The starting design, an 84-residue minibinder, laid two helices across a largely helical face of its target, a DUF3151 domain-containing protein from Actinomycetes.

Target sequence: MKMNDMMAPPPVHLPEDPAHGKDPLARETALEHPDSPTVWAARAEKELDGGDDLVAYAYARTGYHRSLDRLRANGWKGWGPVPASHEPNQGVLKAIAVLALASRRIGDEAEYDRCRQMLSDADPQSVGALLG

Starting binder: SALEREIRFLRQEIRALRRAIRRLRRQYDEEKRAAERETDPREAREAREALAIVEAMLREMEKALRRLERRLREVERELRREQQ

A model of the two together, with the target as the first chain:
Amino acid sequence: MKMNDMMAPPPVHLPEDPAHGKDPLARETALEHPDSPTVWAARAEKELDGGDDLVAYAYARTGYHRSLDRLRANGWKGWGPVPASHEPNQGVLKAIAVLALASRRIGDEAEYDRCRQMLSDADPQSVGALLG
Amino acid sequence: SALEREIRFLRQEIRALRRAIRRLRRQYDEEKRAAERETDPREAREAREALAIVEAMLREMEKALRRLERRLREVERELRREQQ
Repeated sequence: MKMNDMMAPPPVHLPEDPAHGKDPLARETALEHPDSPTVWAARAEKELDGGDDLVAYAYARTGYHRSLDRLRANGWKGWGPVPASHEPNQGVLKAIAVLALASRRIGDEAEYDRCRQMLSDADPQSVGALLG
Repeated sequence: SALEREIRFLRQEIRALRRAIRRLRRQYDEEKRAAERETDPREAREAREALAIVEAMLREMEKALRRLERRLREVERELRREQQ
């Protein structure tokens, strides 16, 4: 393995989340910014907190795929740092985390493990912060 | 190489998404049968609303799967060209 093949790519620095500055749980925010990972992650988290686990999973899945779309549009190839210290990255990190939690709720431990590993590769500090 | 890393990621993502789709289809079928047997109108309505959410989600997941599969084919062709 060559040294260059082992070096991490530069950190991803996403642009501002489409819903930045707005209430992510508001109906208008979801209608105006359906491409926002933050909107769907917040809705998933709300459903995990006393709501319907299957609905939580649906919202989490949506936020996850919006996250991958944003990451790929900004140079991410499936690996490399996505640091939480860059505030606009926090929505996609949260979206990955809530998919892990929602997957576990519906009994998909393999998907939990996969999402946890993705989160760890992106930003190790977020694993404890977001998954406990 | 960067292309090889991307191919590995895409393959892992595709496998995971296929698994998730199969799981949701099974859960959809189970919830549909339960909703058909439910006699409480409020519970039956809630079950149908959840089923509609799952169905919409399955359609979006299938679209995402097709996009990933297309990207994988593109990257595989790109890698073959570099190896020539």

Every structure here was modelled, and every judgment of binding was a prediction from those models, never a measurement.

Along the binder's first helix, R5 and F9 rested on the target loop carrying W76 and W79, E13 and R19 paired with target R114 and E111, and R23 reached the backbone around target I106. The second helix set V54, M57, M61 and A64 against the target helix running from L54 to H65. Each variant was compared with the parent sequence, meaning the best design up to that point.

The first variant combined L17M and I53Y. Binder L17 lay against target H65, while I53 only grazed target V55 and A58. Adding these mutations was predicted to weaken binding, and they were dropped. The methionine kept the histidine contact, but the tyrosine merely brushed target W40, A58 and Y59, suggesting that its ring added bulk without finding a snug seat.

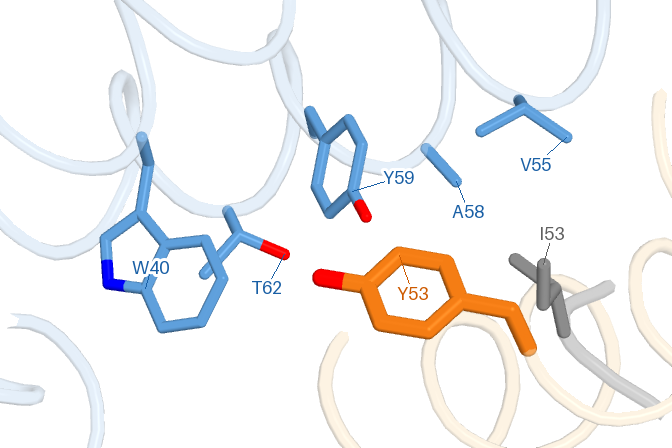
Binder I53Y beside target W40, V55, A58 and Y59, with the old side chain gray, the new one orange and target residues blue. Here and below, any dashes link polar atoms that lie close in one sampled model; only those that persist from model to model count as bonds in the text.

Next came R23E and Q27F. Binder R23 hydrogen-bonded to the backbone of target I106 and G107 and leaned on D108, while binder Q27 touched target L54. The pair seemed unfavorable to binding in the model. The pose shifted, the glutamate held no lasting contact, and the phenylalanine only skimmed target V55. Glutamate cannot donate hydrogen bonds to backbone carbonyls as arginine does, which may explain part of the loss.

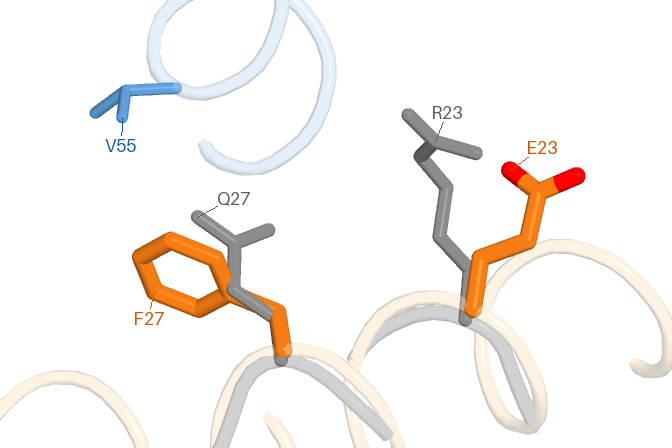
R23E and Q27F with target V55, the old binder superposed on the new pose.

V54M and R67E altered a binder valine resting on target L54 and an arginine salt-bridged to target D69. The computed verdict was little change, so the parent sequence stayed. In a shifted pose, the methionine had no steady partner and the glutamate touched the aspartate without a bridge. New contacts, including binder F9 with target M118, may have offset the losses.

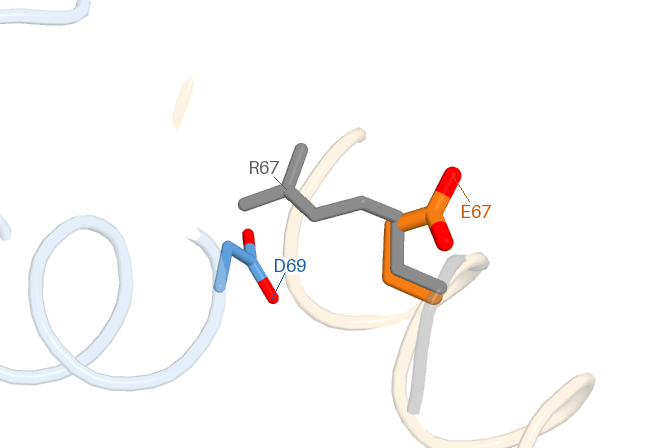
R67E beside target D69, with the old binder laid onto the new pose.

F9A and E13R both fell in the first helix. Binder F9 sat on target W76 and G78, while E13 hydrogen-bonded to target Y64, lay against L68 and formed a salt bridge with R114. With both mutations, binding was expected to be far weaker. The binder could not be placed reliably. Losing the ring and setting a positive charge near target R114 were both plausible causes.

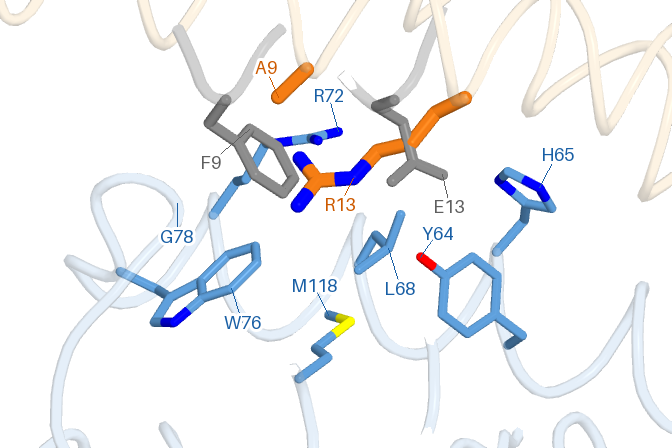
F9A and E13R among target Y64, H65, L68, W76 and G78.

Another variant paired E13L with R67Y, replacing the binder's partners for target R114 and D69, respectively. In the model this appeared strongly unfavorable to binding, and no trustworthy pose emerged. Leucine could supply neither the charge nor the hydrogen bond of glutamate, though removing the arginine may also have contributed.

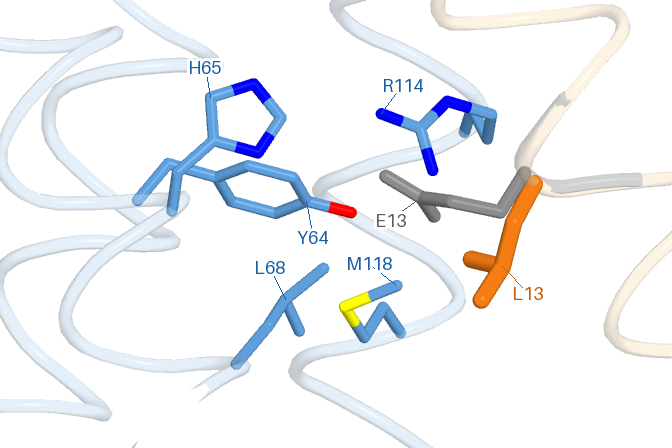
E13L near target Y64, L68 and R114, with the variant laid onto the earlier design's pose.

E13L was then combined with R71M. Binder E13 engaged target Y64 and R114, whereas binder R71 sat near the like charge of target K77. The prediction came back as severely detrimental, again without a dependable pose. Any relief of repulsion evidently fell short, and suspicion settled on E13L, the mutation shared with the previous variant.

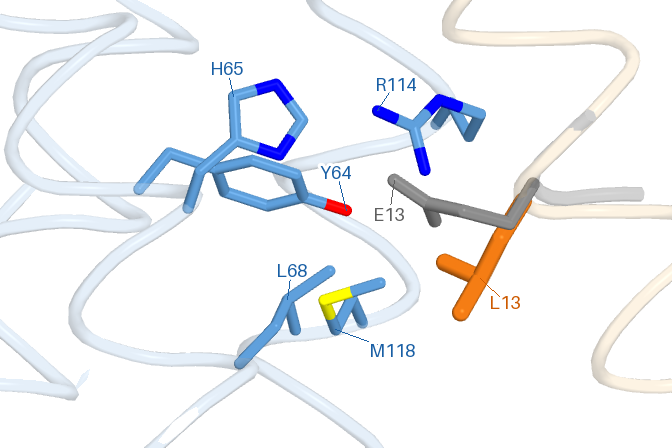
E13L with target Y64, H65, L68 and R114, the variant superposed on the earlier pose.

E6Q and A20W changed two lightly engaged binder residues, the first grazing target K77 and the second target Y57 and R61. Introducing them was predicted to loosen binding. The glutamine remained peripheral, while the tryptophan pressed against target Y57, A58 and R61. However, the binder moved and lost packing at target L68, G78 and W79, so the large ring may have levered it out of position.

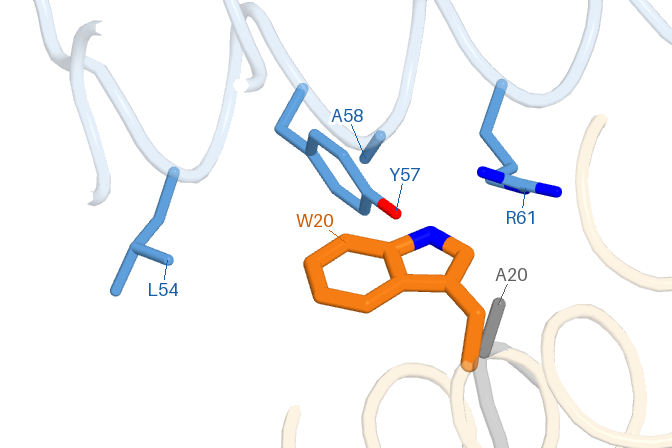
A20W against target Y57, A58 and R61, with the old binder overlaid on the new pose.

R5L and V54F followed. Binder R5 hydrogen-bonded to the backbone of target D5 and lay on W79, and binder V54 met target L54. These mutations looked unfavorable for predicted binding. Both new side chains retained their packing partners, but the hydrogen bond was gone. Either that loss or the phenylalanine's bulk could have been responsible.

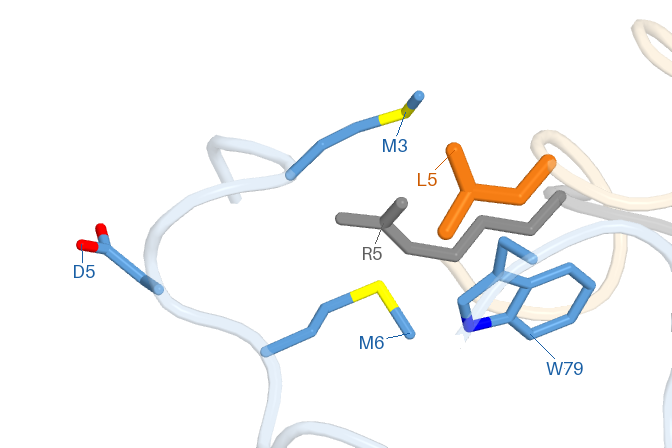
R5L alongside target M3, D5, M6 and W79.

R5F came with E13V, replacing the binder arginine on target W79 and the glutamate between target Y64 and R114. The variant was computed to bind far more weakly. The pose changed, with the phenylalanine settling on target M3 and W79 and the valine scarcely reaching the glutamate's former partners. Extra hydrophobic contact apparently could not replace the lost polar interactions.

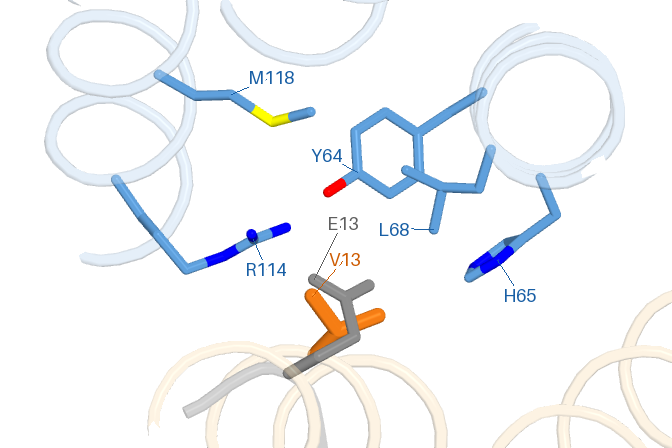
E13V amid target Y64, H65, L68, R114 and M118.

F9R and E13S exchanged the binder ring on target W76 and G78 and the carboxylate facing target Y64 and R114. Adding them was expected to weaken binding greatly, and the model found no convincing placement. Serine was probably too short, besides being uncharged, to stand in for glutamate, although the missing ring confounded that reading.

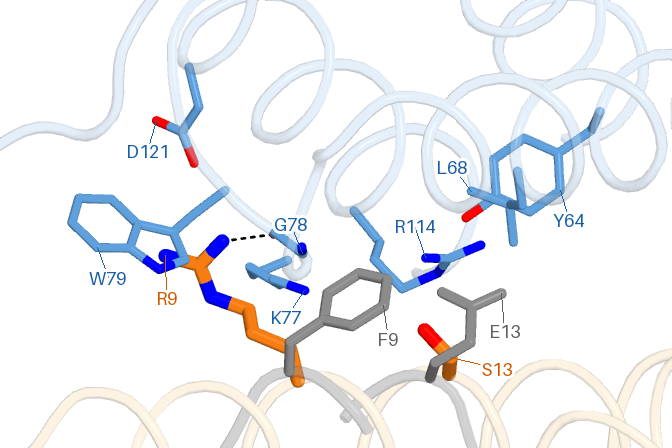
F9R and E13S with target Y64, L68, G78, W79 and R114.

E31A and A50N involved two binder positions with no persistent target contact. Placed in the parent sequence, they seemed strongly favorable to predicted binding, and both were carried forward. The asparagine hydrogen-bonded to target D52 and nestled against it and V55, while the alanine lightly touched target L54. The new polar contact may have helped, as may removing an acid near a hydrophobic patch, but this variant could not separate the two.

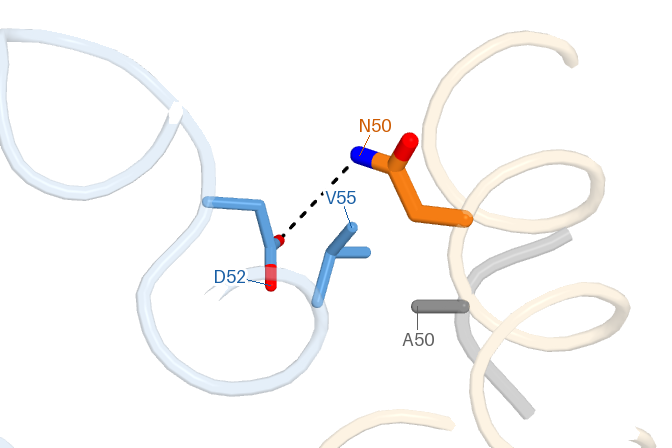
A50N next to target D52 and V55.

On that background came A16D and R66G. Binder A16 rested against target R114, and binder R66 had no regular partner. The computed verdict was beneficial, making this the new parent sequence. The aspartate formed salt bridges with target R61 and R114, plausibly outweighing its proximity to target E111, and binder R19 bridged to target D108 and E111. The glycine made no steady contact, so A16D offered the readier explanation, though it was never tested alone.

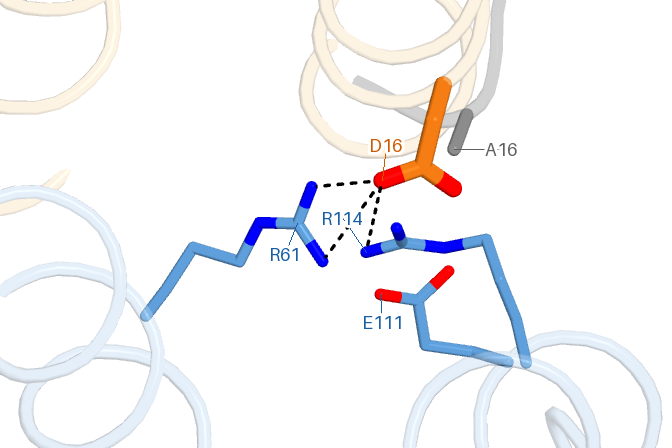
A16D with target R61, E111 and R114.

S1A and L24E changed the binder's first residue, which had no stable hold on the target, and a leucine lying on target Y57. Together they were predicted to make binding weaker and were not kept. The glutamate lay against target A58 in a displaced pose that lost packing at target G78 and W79. A charge was probably a poor substitute for leucine against an aromatic ring.

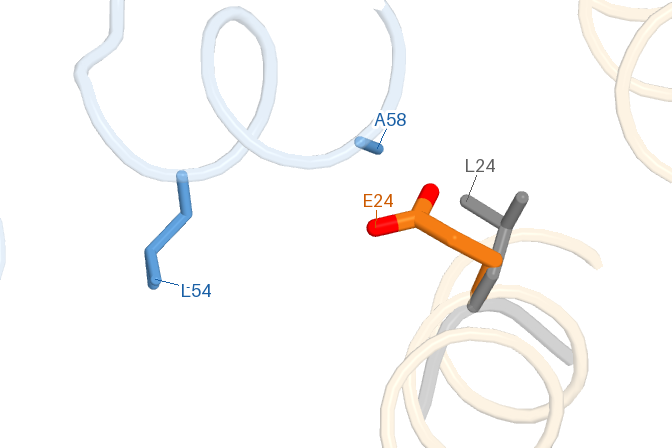
L24E near target L54 and A58, with the old binder superposed on the new pose.

R23M and M57L involved both helices. Binder R23 hydrogen-bonded to the backbone of target I106 and touched D108, while binder M57 spread across target W40, A58, Y59 and T62. The combination appeared highly unfavorable to modelled binding. The new methionine packed against target I106 and D108 without the hydrogen bond, and the leucine reached only target A58 and Y59. The lost bond and leucine's shorter reach could each have mattered.

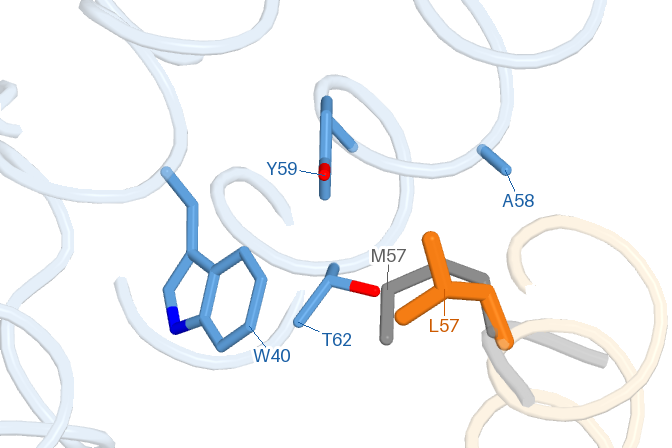
M57L facing target W40, A58, Y59 and T62.

E46K and E60H replaced two binder glutamates, the first without a steady partner and the second salt-bridged to target R66. The computed effect was negligible, and the parent sequence was retained. The lysine remained unengaged, and the histidine touched target T62. Either the bridge was worth little or the new packing made up for it.

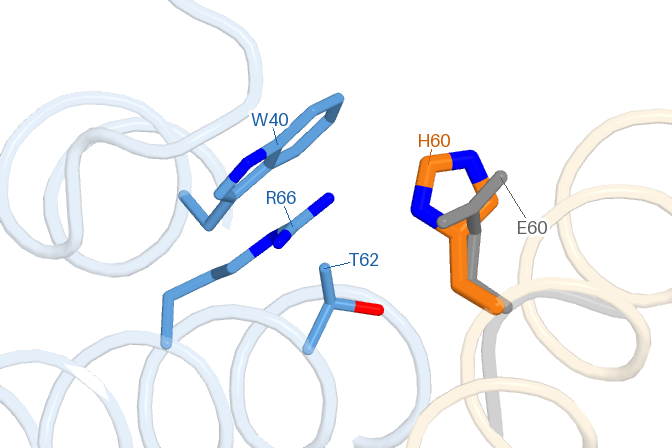
E60H with target W40, T62 and R66.

N50A and K63A removed the binder asparagine lying on target D52 and V55 and a lysine with no lasting contact. Adding them was expected to leave binding about the same, so neither was adopted. The restored alanine barely reached those two target residues. This suggested that the asparagine was dispensable here, and that E31A may have contributed more to the earlier gain than its faint contact implied.

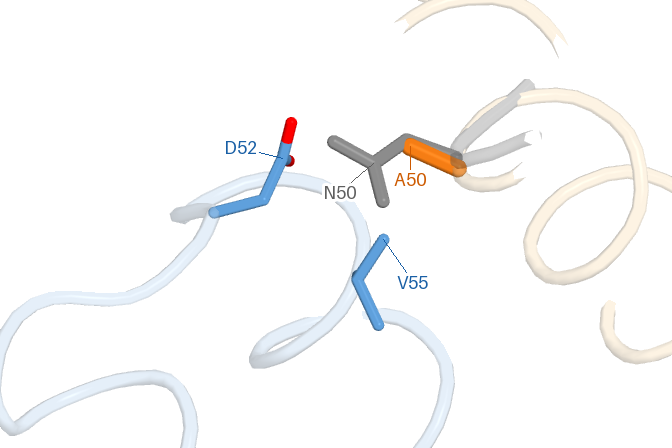
N50A beside target D52 and V55.

N50A was also paired with E30R, at a binder glutamate that made no consistent target contact. This combination seemed unfavorable to binding in the model. The alanine again just brushed target D52 and V55, the arginine found no partner, and binder Q27 lost a hydrogen bond to the backbone of target I106. Comparison with the previous variant pointed toward E30R or the pairing, though no direct contact of the arginine explained it.

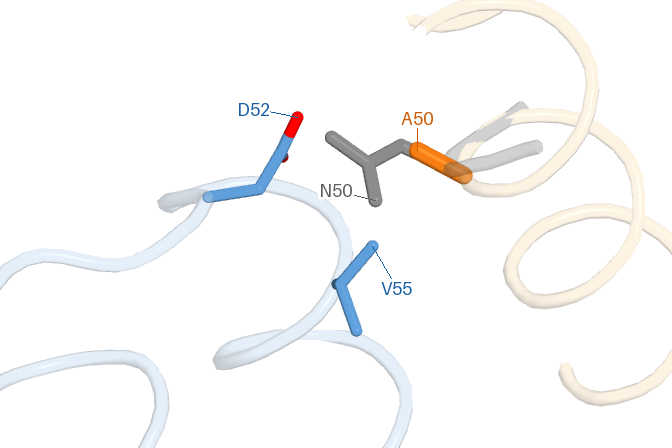
N50A shown with target D52 and V55.

The best design overall therefore carried A16D, E31A, A50N and R66G. It was predicted to bind far better than the starting design, with a confidently modelled interface.

Final binder: SALEREIRFLRQEIRDLRRAIRRLRRQYDEAKRAAERETDPREAREARENLAIVEAMLREMEKALGRLERRLREVERELRREQQ

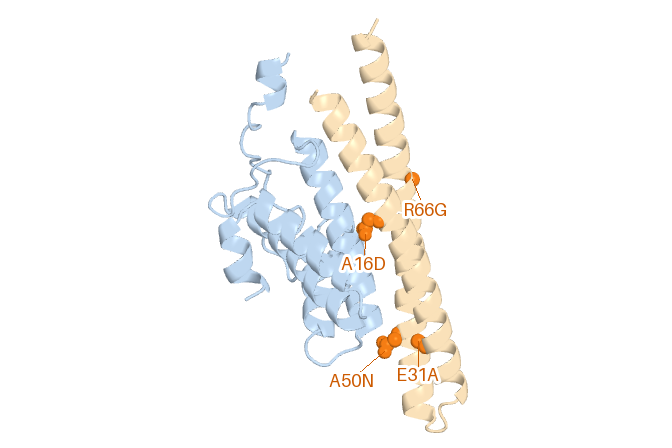
The whole final complex, with the target pale blue, the binder pale orange and side chains that differ from the start as orange spheres.

Taken together, the predictions favored a binder that met the target's arginines with acids: E13 engaging target R114 and Y64, and D16 spanning target R61 and R114. Every variant that replaced binder E13 was computed to be far worse, although each carried a second mutation. Further along that helix, the preferred residues were basic or hydrogen-bonding, with binder R19 facing target D108 and E111, and binder R23 and Q27 holding the backbone of target I106.

Around those polar contacts, the models favored well-fitted hydrophobic side chains: an aromatic at binder position 9 against target L68, W76 and G78, leucine at 24 on target Y57, and a long, flexible methionine at 57 across target W40, A58, Y59 and T62. Alanine at binder position 31 accompanied the largest gain, whereas binder N50 and the salt bridges from binder E60 and R67 looked negotiable. The predictions argued against bulky rings at binder positions 20, 27, 53 and 54, against acids at 23 and 24, and above all against giving up the glutamate at 13.